# Nanobody design against a bacterial WYL domain protein

The target was a bacterial WYL domain containing protein, or possibly one domain of it.

Target sequence: MIPKTREEAIQRLSANLCEVVFRKKTTGDVRQMECTLDPQHMPIGTFQSLGNLDRYELQSDIVPVWDTGKSAWRSFDIKTVLNFDVISE

Starting nanobody (VHH): QVQLQESGGGLVQPGGSLTLSCAASGYTSSILLMGWFRQAPGKENEGVAAILVLNGRTTYADSVKGRFTISRDNAKDTVYLRMNSLKPEDTAIYYCASINLPRGAALPASYWGQGTQVTVSS

Co-folded model of the target and the binder:
Amino acid sequence: MIPKTREEAIQRLSANLCEVVFRKKTTGDVRQMECTLDPQHMPIGTFQSLGNLDRYELQSDIVPVWDTGKSAWRSFDIKTVLNFDVISE
Amino acid sequence: QVQLQESGGGLVQPGGSLTLSCAASGYTSSILLMGWFRQAPGKENEGVAAILVLNGRTTYADSVKGRFTISRDNAKDTVYLRMNSLKPEDTAIYYCASINLPRGAALPASYWGQGTQVTVSS
Repeated sequence: MIPKTREEAIQRLSANLCEVVFRKKTTGDVRQMECTLDPQHMPIGTFQSLGNLDRYELQSDIVPVWDTGKSAWRSFDIKTVLNFDVISE
Repeated sequence: QVQLQESGGGLVQPGGSLTLSCAASGYTSSILLMGWFRQAPGKENEGVAAILVLNGRTTYADSVKGRFTISRDNAKDTVYLRMNSLKPEDTAIYYCASINLPRGAALPASYWGQGTQVTVSS
């Protein structure tokens, strides 16, 4: 079941490793990403990879995640999601 | 936007115990993850433990598993690191850190405390 809101997606990602398929609006490309917000599925060093960011931009549909395949922080727009599966709890 | 203040460091003998505290203040409802990191003299900063605020799930570095416990008091915006069976190699400055995800934010942010010294010496 695809989460309908950013908050629902964050709750699911916080307890699971997920596979998210989404479309990039700028290119039309379909992207597949294994991602999570659950510390049991990511290295502790993820805190260090952000650095000290003092600003953020408010965007109600953007979900930030840890991309386990690329070992990097990524994001996607919840409204462009084509599929959203739990891979591992 | 958040401030993190560590406390509880000190001098202990090998085999002893110590509990560190990290009090968060400011926009604490945006905290997604909190963690403990340490830097020993001449070494790189390393992650020790982390806890997810939403559900309490934890992870630990292999070097501290079974000896250290991270926990959180939901009512006080405070995380703890209980350290048992301390060894000289645990000597370090211990830092509290958070990853924050404010409501509606497009990117997470990280914040760090100023550190508290733990010295394990006979």

The site spanned helical residues such as R6, S14 and F47, loop residues including L37 to Q40 and L50 to E57, and strand residues P64 and W73. Numbering runs sequentially along each chain and follows no antibody scheme. All structures and binding effects here were computed, and none has been tested experimentally.

## Round 1: L to H at position 32

Changing L to H at position 32, in CDR1, improved predicted binding over the starting design. Leucine had only rested against the target's L37. Histidine kept that contact and added a hydrogen bond to the L37 backbone, a plausible source of the gain. Elsewhere, the binder's L101 replaced A105 as the hydrogen-bond partner of target R6. This variant became the current lead.

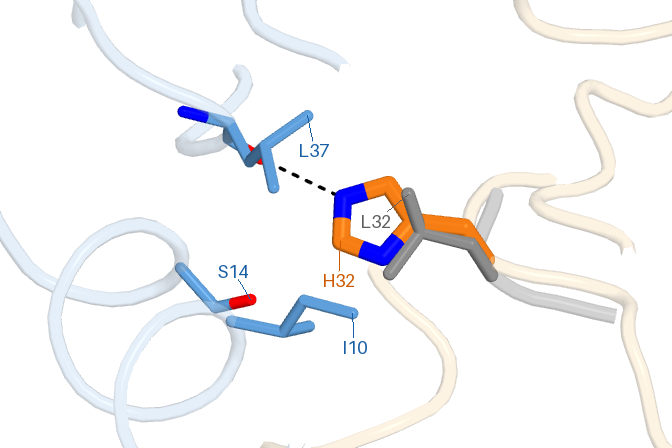
L to H at position 32, with the old side chain gray, the new one orange, and target I10, S14 and L37 blue. Dashes in these pictures mark polar contacts in a single prediction; the discussion ignores those that don't recur across predictions.

## Round 2: L to Y at position 52

L to Y at position 52, in CDR2, greatly weakened the modeled interaction. Leucine had sat against the target's S14 and P39. The tyrosine variant could not be placed reliably on the target, so crowding by the larger ring is only a guess. The edit was dropped.

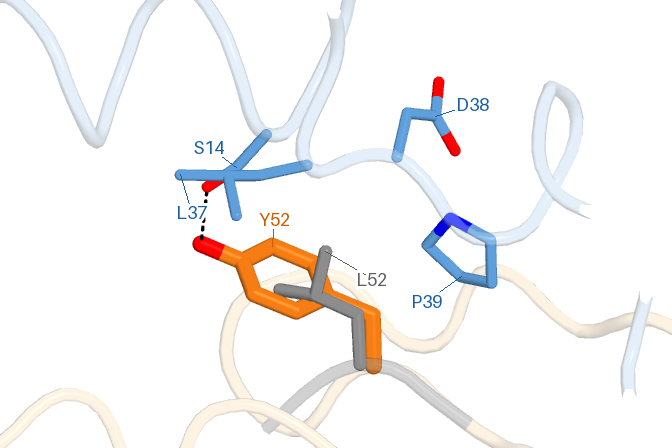
L to Y at position 52, near target S14, L37, D38 and P39.

## Round 3: L to M at position 33

The variant with L to M at CDR1 position 33 was predicted to bind about as tightly as the current lead. Methionine preserved leucine's contacts with target P39 and F47 and also reached M42. The extra reach brought no clear benefit, and leucine stayed.

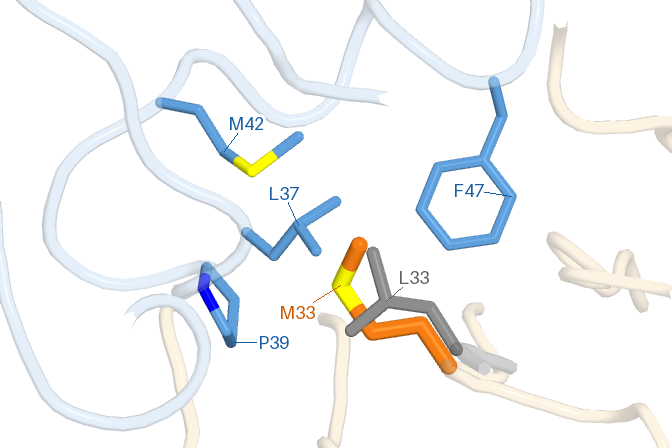
L to M at position 33, beside target P39, M42 and F47.

## Round 4: L to T at position 52 and L to H at position 101

With L to T at position 52 and L to H at position 101, predicted target engagement fell sharply. Threonine retained target P39 but lost S14. In CDR3, histidine still met target L37 and P64 but lost I10 and the backbone hydrogen bond to R6. Both edits put polar groups in place of leucine, which may have been costly, but their effects could not be separated. Neither was kept.

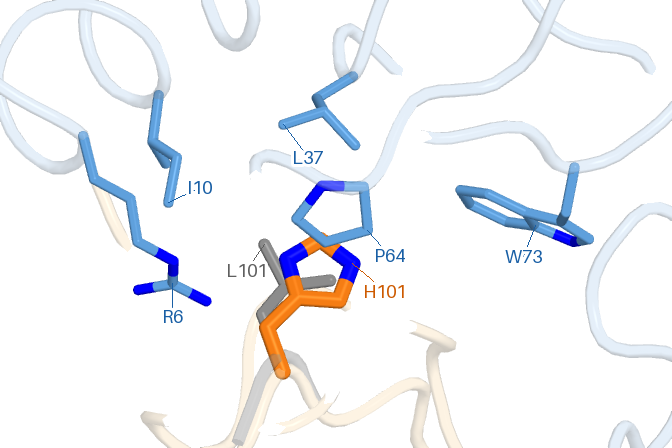
L to H at position 101, among target R6, I10, L37 and P64.

## Round 5: A to I at position 105 and S to G at position 110

The CDR3 pair A to I at position 105 and S to G at position 110 lost predicted strength against the current lead. Alanine had only skimmed the target, whereas isoleucine settled against its L53 and Y56. Serine's faint contacts with target Q48, S49 and L50 shrank to L50 alone, and the binder's L33 came away from target F47. Neither edit could be singled out as the cause, and both were discarded.

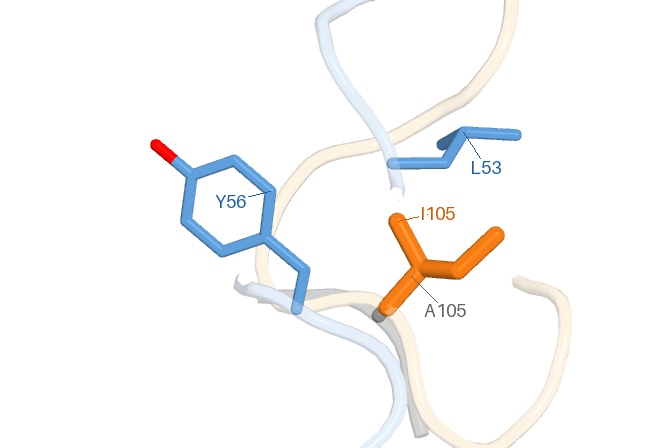
A to I at position 105, next to target L53 and Y56.

## Round 6: R to N at position 57

Predicted binding deteriorated with R to N at position 57, in CDR2. Arginine had formed a salt bridge with target D38 and a hydrogen bond to Q40. The shorter, neutral asparagine hydrogen-bonded to D38 and touched P39 and Q40, but could not supply the charge pairing. The binder also lost the hydrogen bonds from H32 to target L37 and from T58 to target Q40, so the cost probably extended beyond the salt bridge. Arginine was retained.

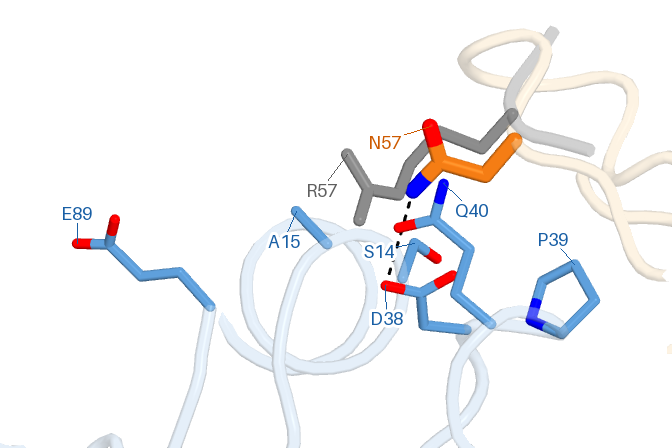
R to N at position 57, facing target D38, P39 and Q40.

## Round 7: L to V at position 52

L to V at position 52 strengthened the modeled interaction. Valine held on to target P39 and gave up S14, which the binder's H32 now contacted. Together with the tyrosine result, this suggested that a compact hydrophobic residue suited the space. Threonine had a similar shape and the same P39 contact, but it was polar and had come with a second edit. The valine variant became the current lead.

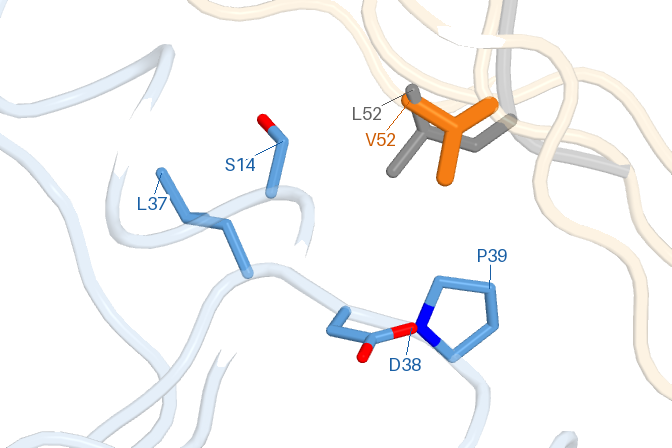
L to V at position 52, near target S14 and P39.

## Round 8: L to F at position 101

The variant with L to F at position 101 was expected to bind far less tightly than the current lead. Phenylalanine kept leucine's contacts with target I10, L37 and P64 but lost the backbone hydrogen bond to R6, as histidine had. The binder's H32 also stopped resting against target S14 and L37. A rigid ring probably fitted this hydrophobic patch poorly and disturbed its neighbors. Leucine stayed.

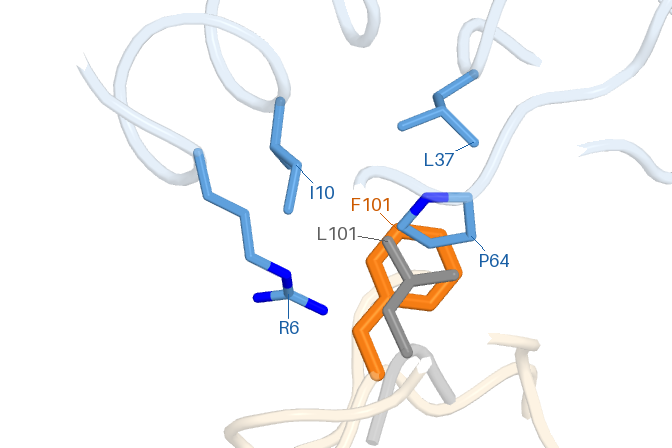
L to F at position 101, among target R6, I10, L37 and P64.

## Round 9: A to V at position 109

After A to V at CDR3 position 109, predicted engagement was comparable to the current lead's. Alanine had grazed target G51 and L53. Valine extended this to L50 and D54, but all these contacts remained faint, and the edit was not adopted.

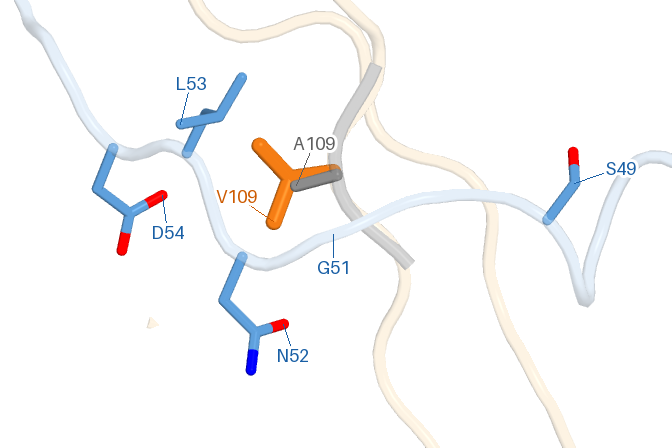
A to V at position 109, along target G51, L53 and D54.

## Round 10: T to L at position 59

With T to L at position 59, in CDR2, the modeled interaction lost much of its strength. Threonine had touched both P39 and I44 of the target. Leucine kept only P39, and the binder's A50 lost contact with target F47. The longer side chain may have kept these surfaces from closing together. The edit was rejected.

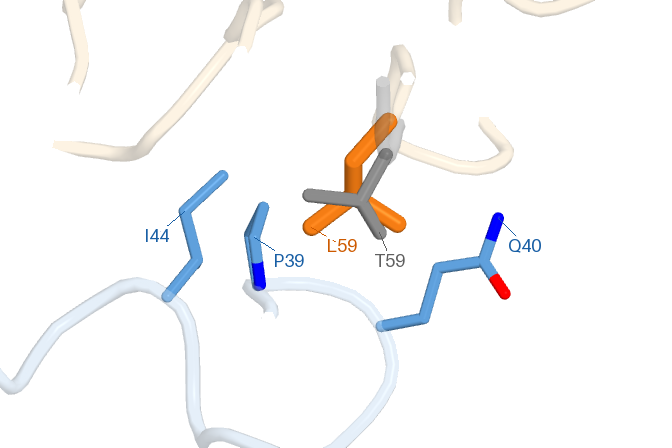
T to L at position 59, by target P39, Q40 and I44.

## Round 11: I to L at position 99 and R to P at position 103

Predicted binding improved with the CDR3 pair I to L at position 99 and R to P at position 103. Leucine kept isoleucine's contacts with target F47 and W73 and added L50. Arginine had formed a salt bridge with target E7 but also lay near the like-charged R6. Proline removed both interactions and only brushed the surface. Better hydrophobic fit, relief of repulsion or a stiffer loop could each have helped, but neither edit was tested alone. Both entered the current lead.

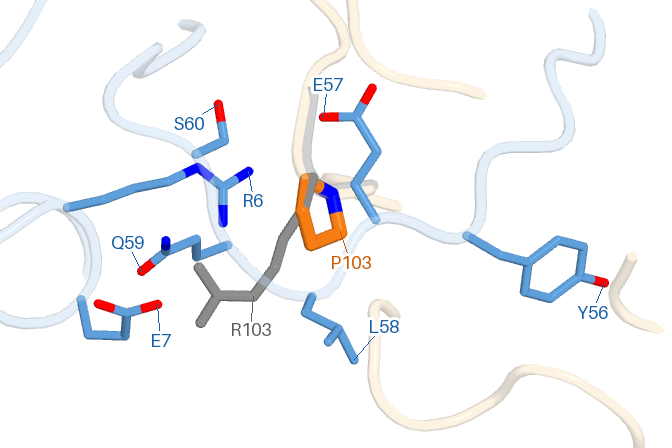
R to P at position 103, near target R6, E7, E57 and S60.

## Round 12: A to S at position 109

A to S at position 109 left the modeled interaction essentially unchanged. In place of alanine's slight contacts, serine hydrogen-bonded to target D54 and the L53 backbone. These bonds may have done little more than replace bonds to water. Alanine remained.

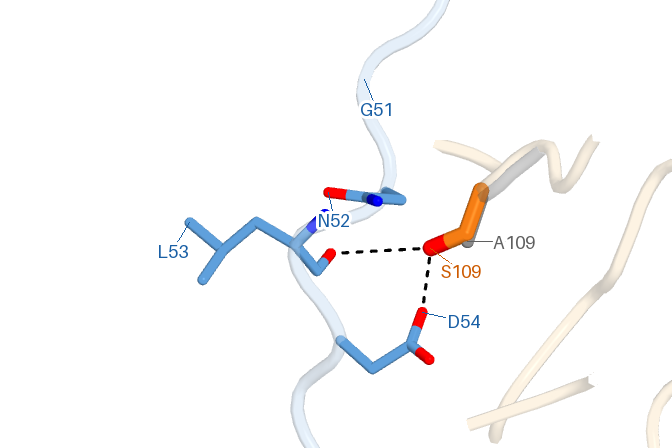
A to S at position 109, beside target L53 and D54.

## Round 13: L to M at position 33

Tried on the updated lead, L to M at position 33 was again predicted to bind about equally well. Methionine once more added target M42 to the P39 and F47 contacts, suggesting that either hydrophobic side chain sufficed. The edit was not carried forward.

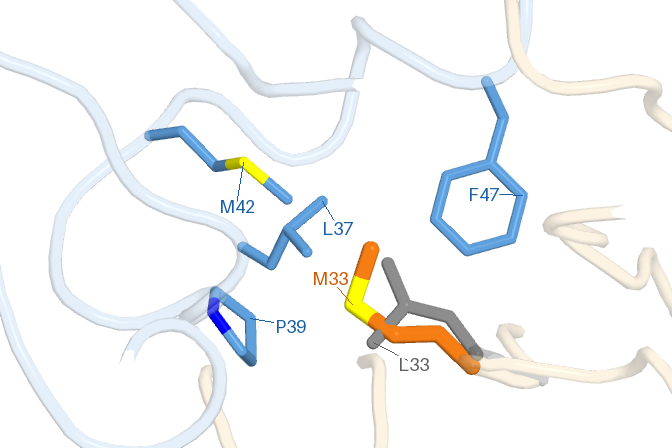
L to M at position 33, with target L37, P39, M42 and F47.

## Round 14: G to M at position 104

G to M at position 104, in CDR3, reduced predicted engagement. Glycine's backbone had hydrogen-bonded to target S60. Methionine instead bonded backbone to backbone with target E57 and lay against Y56 and L58, while the binder's L101 lost its bond to target R6. Adding a side chain probably reshaped the loop. Glycine was kept.

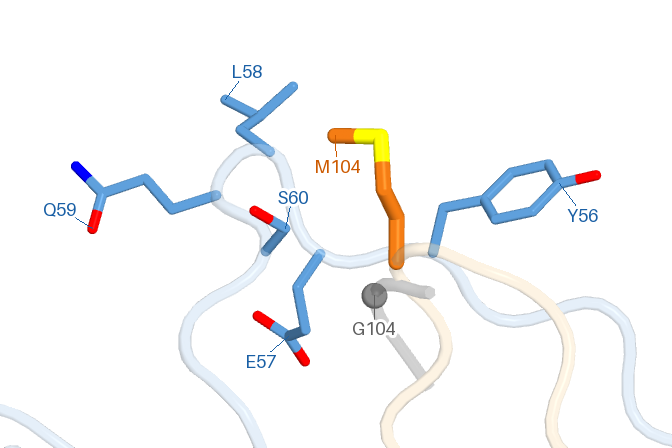
G to M at position 104, along target Y56, E57, L58 and S60.

## Round 15: T to L at position 59

On the updated lead, T to L at position 59 again cost a great deal of predicted strength. Leucine retained target P39 and Q40 but lost I44, and binder A50 again parted from target F47. The hydrogen bond from binder N45 to target Q48 also disappeared. The recurring losses pointed to a poor fit for leucine, and threonine stayed.

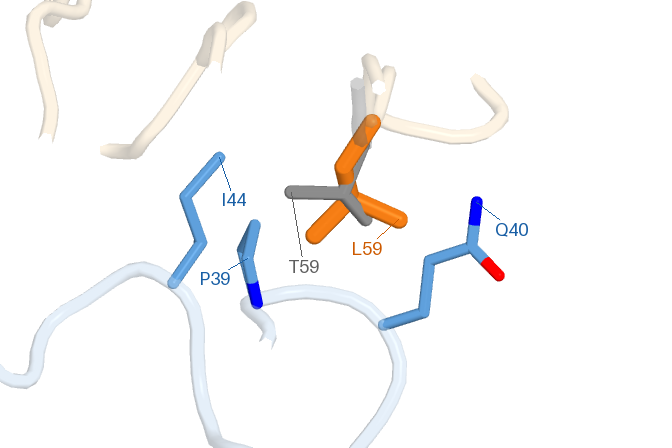
T to L at position 59, near target P39, Q40 and I44.

## Round 16: T to K at position 58

Predicted binding held steady with T to K at position 58, in CDR2. Both residues hydrogen-bonded to target Q40 through their backbone, which likely explained why the side chain mattered little. The current lead was unchanged.

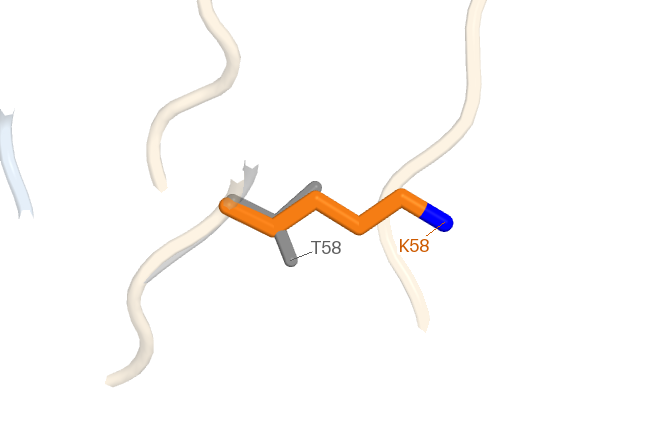
T to K at position 58, with no target residue close enough to be drawn.

## Round 17: G to L at position 104

G to L at position 104 weakened the modeled interaction. Leucine touched target Y56 and S60 and, like methionine, traded glycine's S60 hydrogen bond for one to the E57 backbone. The bond from binder L101 to target R6 was again lost, supporting the idea that the loop relied on glycine's small size or flexibility. The edit was dropped.

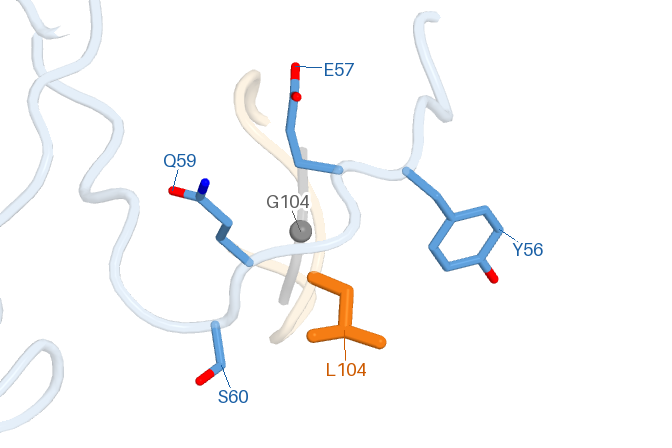
G to L at position 104, beside target Y56, E57 and S60.

## Round 18: M to V at position 34 and A to D at position 109

The variant with M to V at position 34 and A to D at position 109 was expected to bind about as tightly as the current lead. In CDR1, valine only grazed target F47, as methionine had. Aspartate went beyond alanine's light contacts, meeting target N52 and hydrogen-bonding to Y56 and the L53 backbone. The pair gave no net gain and was not kept.

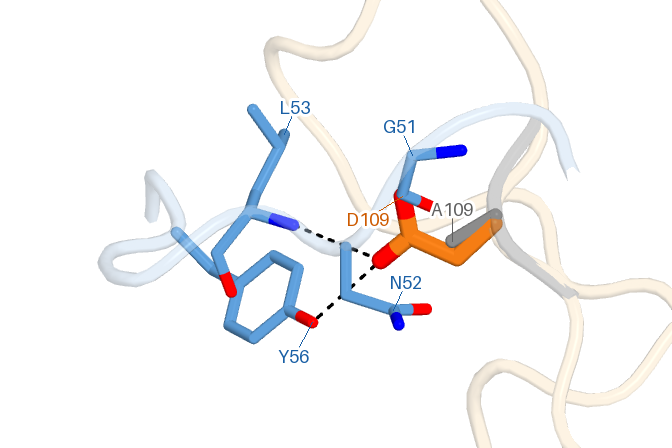
A to D at position 109, near target N52, L53 and Y56.

## The best design

The best design came from round 11 and was predicted to bind far better than the start, with a confidently modeled interface. It carried L to H at position 32, L to V at position 52, I to L at position 99 and R to P at position 103.

Final sequence: QVQLQESGGGLVQPGGSLTLSCAASGYTSSIHLMGWFRQAPGKENEGVAAIVVLNGRTTYADSVKGRFTISRDNAKDTVYLRMNSLKPEDTAIYYCASLNLPPGAALPASYWGQGTQVTVSS

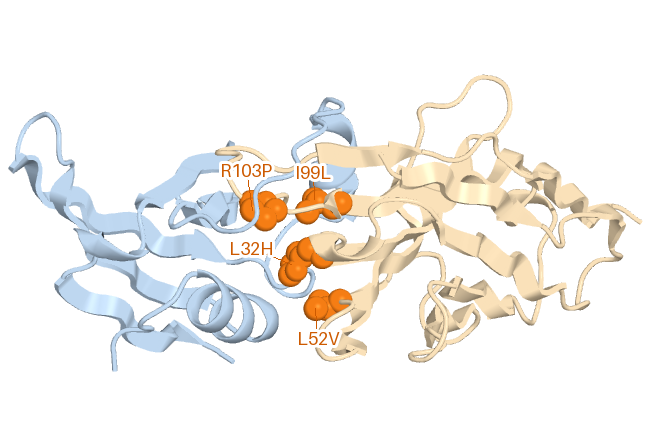
The final complex, with the target pale blue, the binder pale orange and side chains that differ from the start as orange spheres.

## What this target wants from a binder

The predictions favored hydrophobic cover for the target's F47, supplied by binder L33, F37, A50, A97, L99 and W112. Binder L99 and P108 also met target L50 and W73. Around target L37 to Q40, the models preferred histidine at binder position 32 for a hydrogen bond, compact valine at 52, arginine at 57 to pair with D38, and threonine at 59 to reach I44.

In CDR3, they favored leucine at 101 and glycine at 104, a combination that preserved backbone hydrogen bonds to target R6 and S60. Leucine at 99 and proline at 103 were supported only as a pair.

The predictions argued against aromatic rings at binder positions 52 and 101, loss of the arginine at 57, leucine at 59 and bulky side chains at 104. Positions 33, 58 and 109 tolerated the substitutions tried, but extra contacts at 33 and 109 brought no clear predicted gain.